User: The target is a YdhG-like domain-containing protein: MGIIDAHLERAATGNRAALSRVYAVAREATPDLTEGESYGMPALLYRGKGFVAALESKSHLGLYPFSGKVLPAISDRLAGFDWSQGALKFTAQHEIPDDLLHLIFETRRGEIDAQLDRKKR

The starting design is an 88-residue minibinder: GYTPKQRRLLRIFREAAAEFETPEDFEEVLEMFFASMVYNGLTLEESREVFEQMMADMREKFGGLSPETERQAREAWDAFERELRAEQ

How does it sit?

Reply: Binder helix 2 supplies most of the interface, running from target Lys69 and Gln85 to Met41 and Pro42. Helix 1 joins it around target Tyr39, and helix 4 reaches target Lys58 and Lys89. All structures and binding effects here are predictions, not experimental findings.

User: What does Met32Ala + Tyr39Trp do to the binder?

Reply: Met32 touches target Tyr64, Phe66 and Ser67; binder Tyr39 touches target His7, Met41 and Pro42. Predicted affinity is about the same, so the start remains the parent, the design being built on. Ala32 meets target Tyr39 and Phe66, while tryptophan adds target Arg10 and Leu55, suggesting room for a larger ring.

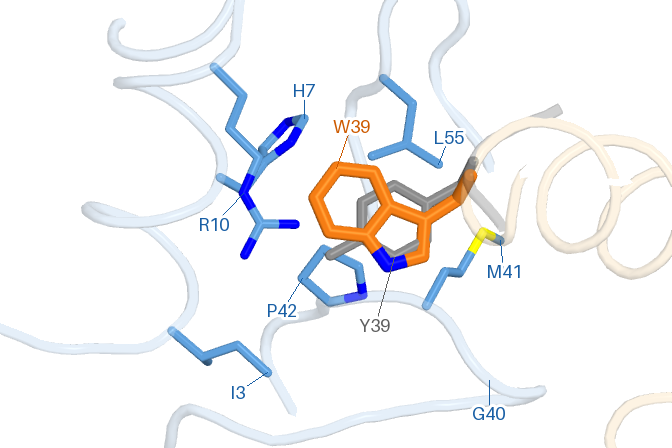
Tyr39Trp, with the old side chain gray, the new one orange, and target residues including His7, Met41 and Pro42 blue. The close-ups each come from a single predicted structure, whose polar contacts are dashed; the discussion ignores those that don't recur across predictions.

User: And Ser36Val + Glu87Gln?

Reply: Ser36 hydrogen-bonds to the backbone of target Tyr39, and Glu87 touches target Lys58 and Ser59. This variant is predicted to bind worse. Gln87 keeps only Lys58, and Val36 touches target Met41 but cannot make serine's bond. Binder Asn40 also loses its bond to target Gly40, so poorer anchoring of that loop may be responsible.

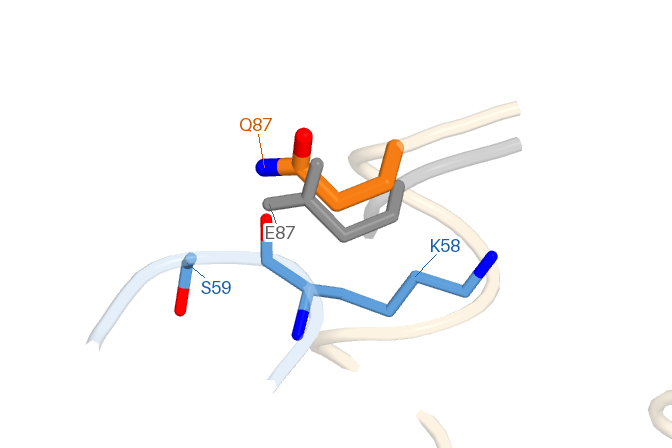
Glu87Gln beside target Lys58 and Ser59.

User: What about Tyr39Lys?

Reply: Replacing the ring that lies against target His7, Met41 and Pro42 brings a predicted loss. Lysine hydrogen-bonds to His7 and touches Pro42 and Leu55, but leaves Met41. A slender chain probably covers this patch less well.

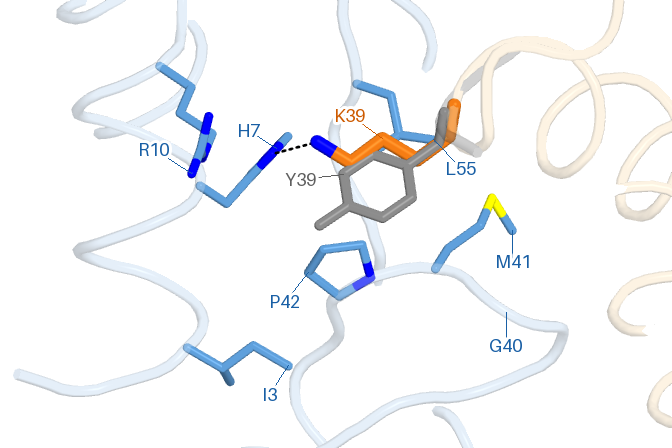
Tyr39Lys near target His7, Met41, Pro42 and Leu55.

User: How does Glu27Asp fare?

Reply: Glu27 bonds to target Gln85 through its backbone. Predicted binding is essentially unchanged. Aspartate only grazes Gln85, so that bond may matter little, though new ones appear elsewhere.

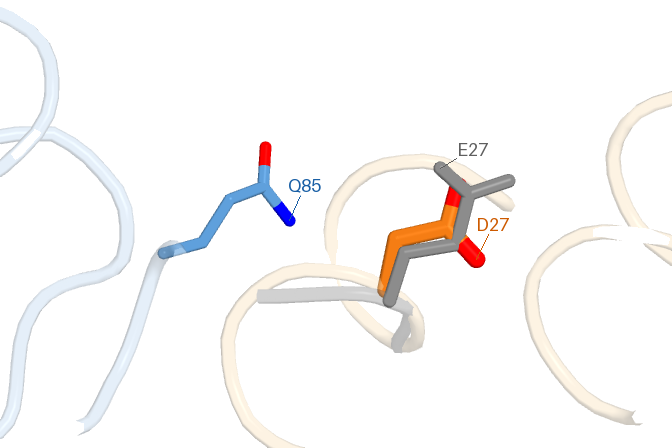
Glu27Asp beside target Gln85.

User: And Arg8Leu + Glu87Asp?

Reply: Arg8 forms a salt bridge with target Glu37, and Glu87 rests against target Lys58 and Ser59. Expected affinity stays level. Leu8 has no lasting contact, while Asp87 adds a bond to the Ser59 backbone. Either the bridge is dispensable or the swaps offset each other.

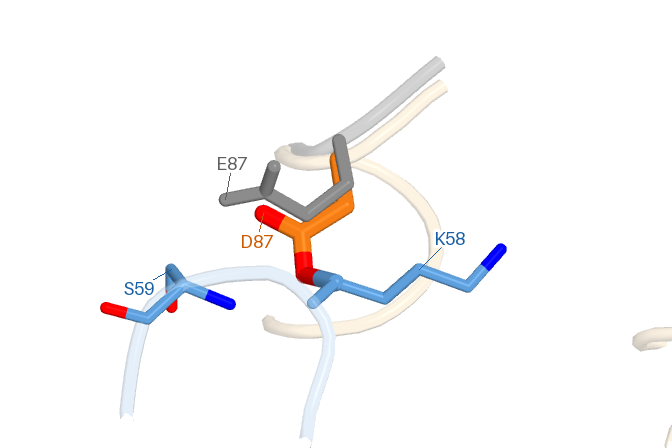
Glu87Asp beside target Lys58 and Ser59.

User: What happens with Glu31Asp?

Reply: Glu31 hydrogen-bonds to target Ser84. The swap is a predicted gain, and this variant becomes the parent. Aspartate keeps that bond, adds one to the backbone of target Gly86, and nestles against Gly86 and Ala87. Being one carbon shorter seems to place the same charge where this loop can engage it.

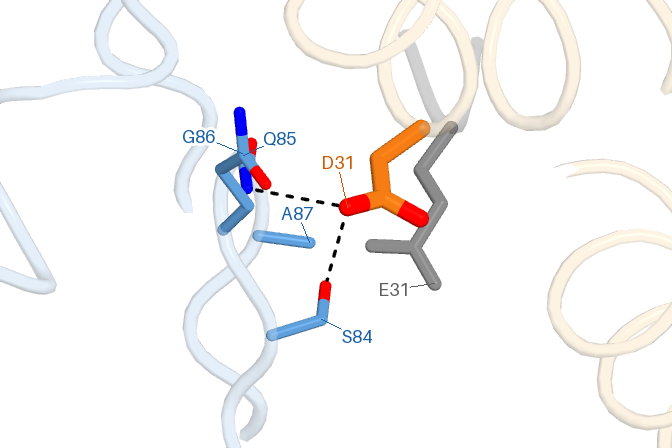
Glu31Asp at target Ser84, Gln85, Gly86 and Ala87.

User: What about Phe33Met + Ser36Met?

Reply: Phe33 leans on target Tyr39, whose backbone bonds to Ser36. Predicted affinity is far lower. Met33 has no stable contact, and Met36 touches target Gly40 and Met41 without the bond. Binder Asp31 also loses target Gly86. Bulk at position 36 may displace the helix, though neither swap is isolated.

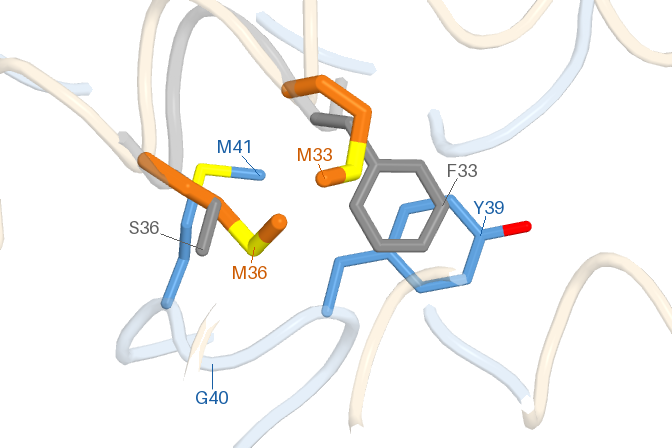
Phe33Met + Ser36Met near target Tyr39, Gly40 and Met41.

User: And Glu28Gln?

Reply: Glu28 lies against target Gly68 and Lys69, forming a salt bridge with the lysine. The prediction shows no real change. Glutamine touches both without the bridge, suggesting that the charge contributes little.

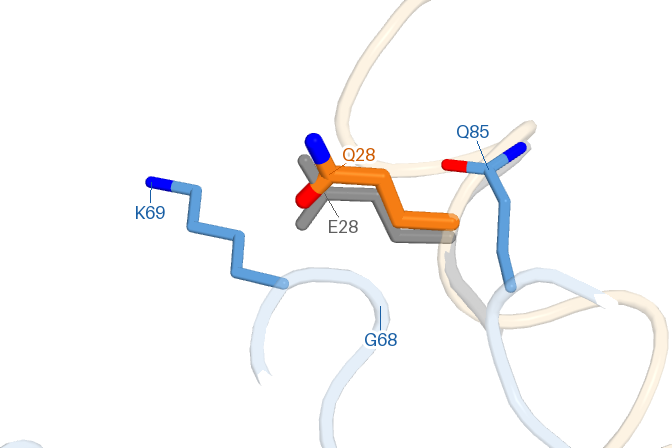
Glu28Gln near target Gly68, Lys69 and Gln85.

User: How about Val29Ser + Glu87Ala?

Reply: Val29 touches target Tyr39; in this parent, Glu87 touches target Lys58 and bonds to Ser57 and Ser59. The variant is expected to be a stronger binder, and both swaps carry forward. Ser29 and Ala87 keep Tyr39 and Lys58 respectively. Glutamate's bonds vanish, but binder Ile12, Asp31 and Leu84 gain contacts with target Gly40, Gln85 and Lys58. Smaller side chains may let the helices settle better, though neither swap can be credited alone.

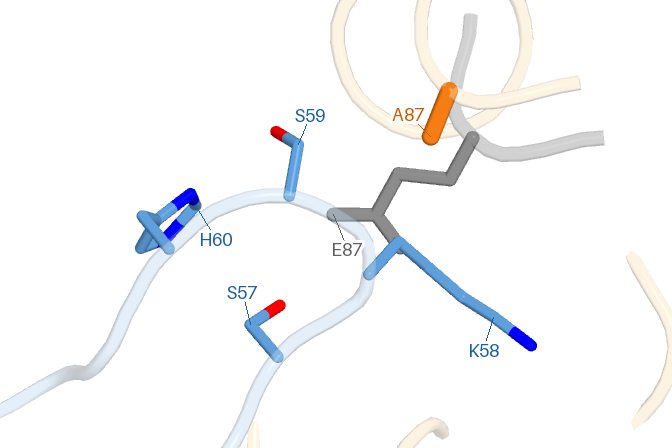
Glu87Ala beside target Ser57, Lys58, Ser59 and His60.

User: What does Asp31Glu do here?

Reply: Asp31 bonds to target Ser84 and the backbone of Gln85 and Gly86. The variant is predicted to bind worse. Glutamate touches Ser84 and Gly86 but makes none of those bonds, which supports the idea that this loop selects for length.

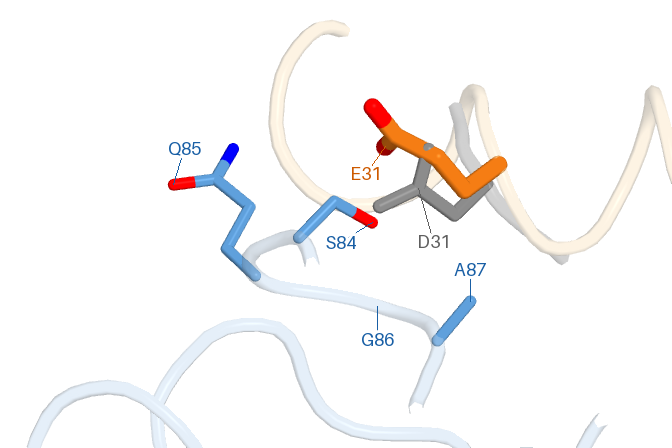
Asp31Glu at target Ser84, Gln85, Gly86 and Ala87.

User: And Ala35Val + Tyr39Leu?

Reply: Ala35 sits against target Met41 and Tyr64. Binder Tyr39 here spans target His7, Met41, Pro42 and Leu55 and bonds to Arg10. The result is a large predicted loss. Valine keeps alanine's partners, leucine retains only Met41, and binder Asp31 loses its bonds to the target backbone. Lost ring coverage and crowding by valine could both contribute.

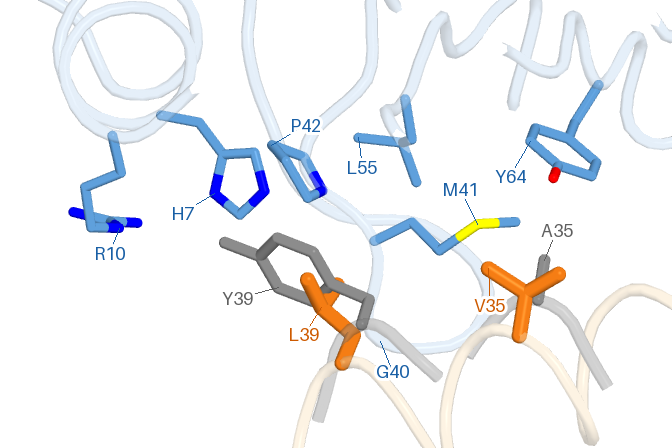
Ala35Val + Tyr39Leu near target Arg10, Met41, Pro42 and Tyr64.

User: What about Arg8Leu + Glu27Lys?

Reply: Arg8 pairs with target Glu37, and the Glu27 backbone bonds to target Gln85. Predicted affinity holds steady. Leu8 loses the pairing and Lys27 only brushes Gln85, so both positions look peripheral.

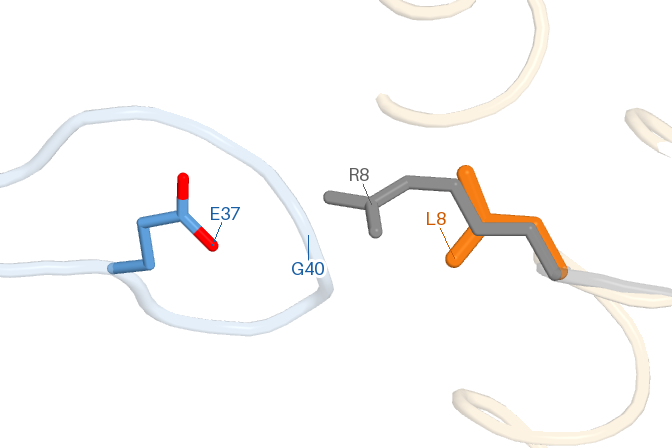
Arg8Leu near target Glu37 and Gly40.

User: And Arg8Gln + Glu28Asp?

Reply: The old residues form salt bridges with target Glu37 and Lys69 respectively. The variant is expected to bind much like the parent. Gln8 loses its bridge, while Asp28 keeps its own and adds bonds to target Gly68 and Gln85. Such bonds may do little more than replace bonds to water.

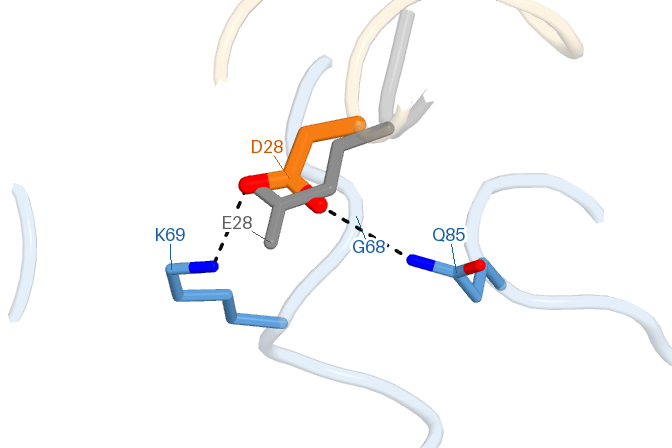
Glu28Asp near target Gly68, Lys69 and Gln85.

User: How does Tyr39Leu + Ala87Ile fare?

Reply: Binder Tyr39 covers the patch around target Pro42 and bonds to Arg10; Ala87 touches target Lys58. This is expected to be a weaker binder. Ile87 adds target Ser59, but leucine again keeps only target Met41. The missing ring is a plausible cause, since both Leu39 variants fall behind.

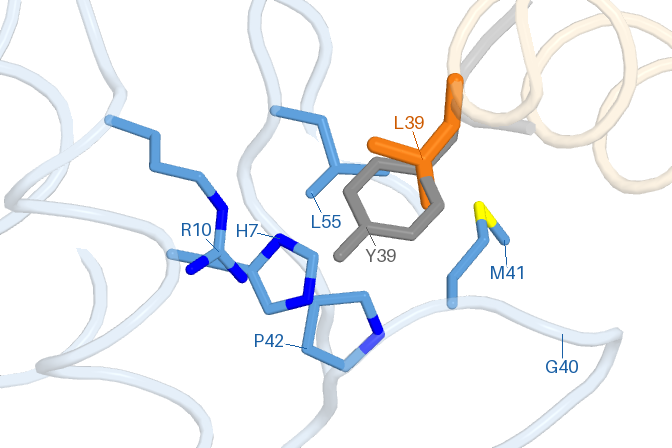
Tyr39Leu near target His7, Arg10, Met41 and Pro42.

User: What happens with Met32Asp + Phe33Met?

Reply: Met32 now touches target Tyr39, Phe66, Ser67 and Gly86, and Phe33 touches that same tyrosine. Predicted affinity is higher, making this the parent. Asp32 keeps target Tyr39 and Phe66, Met33 keeps the tyrosine, and binder Phe13 and Ala16 join in around it. Repacking may help, but the contacts do not explain why aspartate is accepted beside aromatic rings. Phe33Met is tolerated here, which points toward Ser36Met in their earlier pairing.

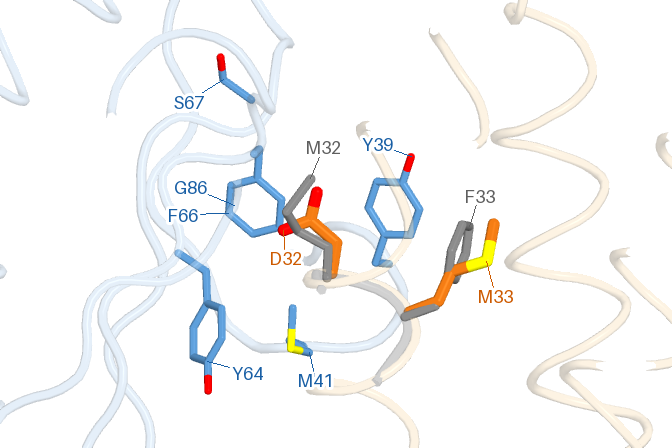
Met32Asp + Phe33Met near target Tyr39, Tyr64, Phe66 and Ser67.

User: And Asp31Leu + Ser36Met?

Reply: Asp31 bonds to target Ser84 and Gly86, and Ser36 to the backbone of target Tyr39. The variant is predicted to bind far worse. It cannot be placed reliably on the target, so its contacts are unknown. Greasy side chains at both positions probably remove two polar anchors at once.

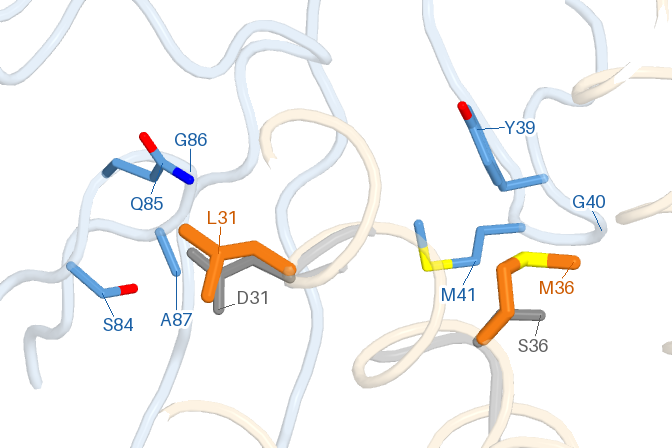
Asp31Leu + Ser36Met laid onto the parent's pose, near target Tyr39, Met41, Ser84 and Gly86.

User: What about Arg8Val?

Reply: Arg8 still pairs with target Glu37. The swap is neutral for predicted binding. Valine makes no persistent contact, the most direct sign that this salt bridge is dispensable.

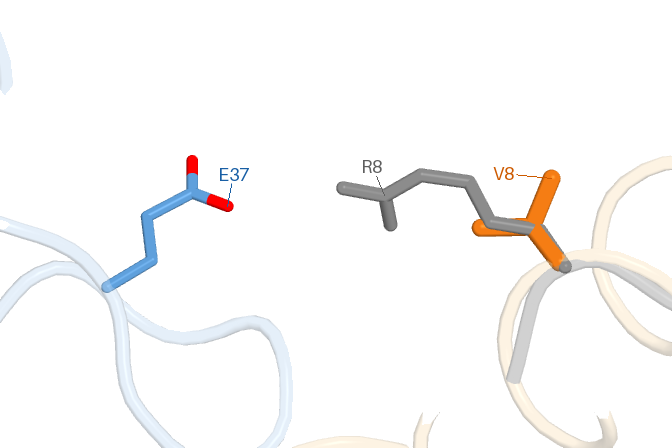
Arg8Val near target Glu37.

User: And Glu28His?

Reply: Glu28 touches target Gly68 and pairs with Lys69. Predicted affinity is similar, so the parent stays. Histidine touches both and trades the salt bridge for a bond to target Gln85, again suggesting a tolerant position.

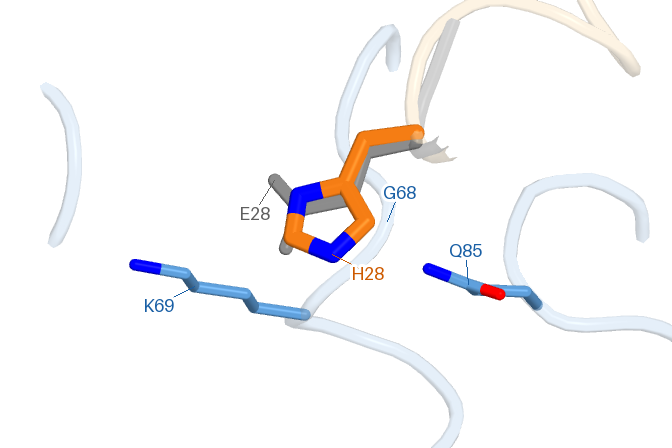
Glu28His near target Gly68, Lys69 and Gln85.

User: Which design comes out best overall?

Reply: It carries Val29Ser + Glu31Asp + Met32Asp + Phe33Met + Glu87Ala. Its interface is modelled with confidence, and it is predicted to bind far better than the start.

Its sequence is: GYTPKQRRLLRIFREAAAEFETPEDFEESLDDMFASMVYNGLTLEESREVFEQMMADMREKFGGLSPETERQAREAWDAFERELRAAQ

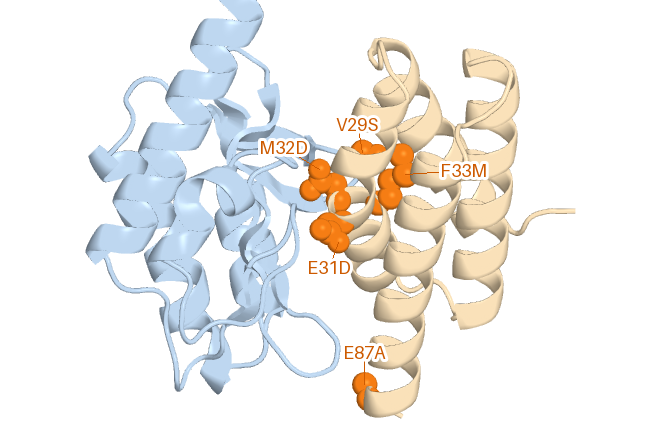
The whole final complex, with the target pale blue, the binder pale orange, and side chains that differ from the start as orange spheres.

User: What does this target want from a binder?

Reply: The predictions favor a helix that holds two target loops with short polar side chains. Aspartate at binder position 31 engages target Ser84 and Gly86, and it beats glutamate in single swaps in both directions. Serine at 36 bonds to the backbone of target Tyr39, though its evidence comes only from paired swaps. Binder position 39 favors a large aromatic ring, tyrosine or apparently tryptophan, over target Met41 and Pro42.

Around those anchors, the predictions favor binder Ser29 with Ala87, and Asp32 with Met33, each supported only as a pair. Ala87 meets target Lys58, while the other three help surround target Tyr39. The salt bridges at binder positions 8 and 28 appear optional, and position 27 tolerates change.

The predictions argue against a longer or greasy side chain at 31, a hydrophobic one at 36, and lysine or leucine at 39. Enlarging binder Ala35 is also suspect, though that swap is never seen alone.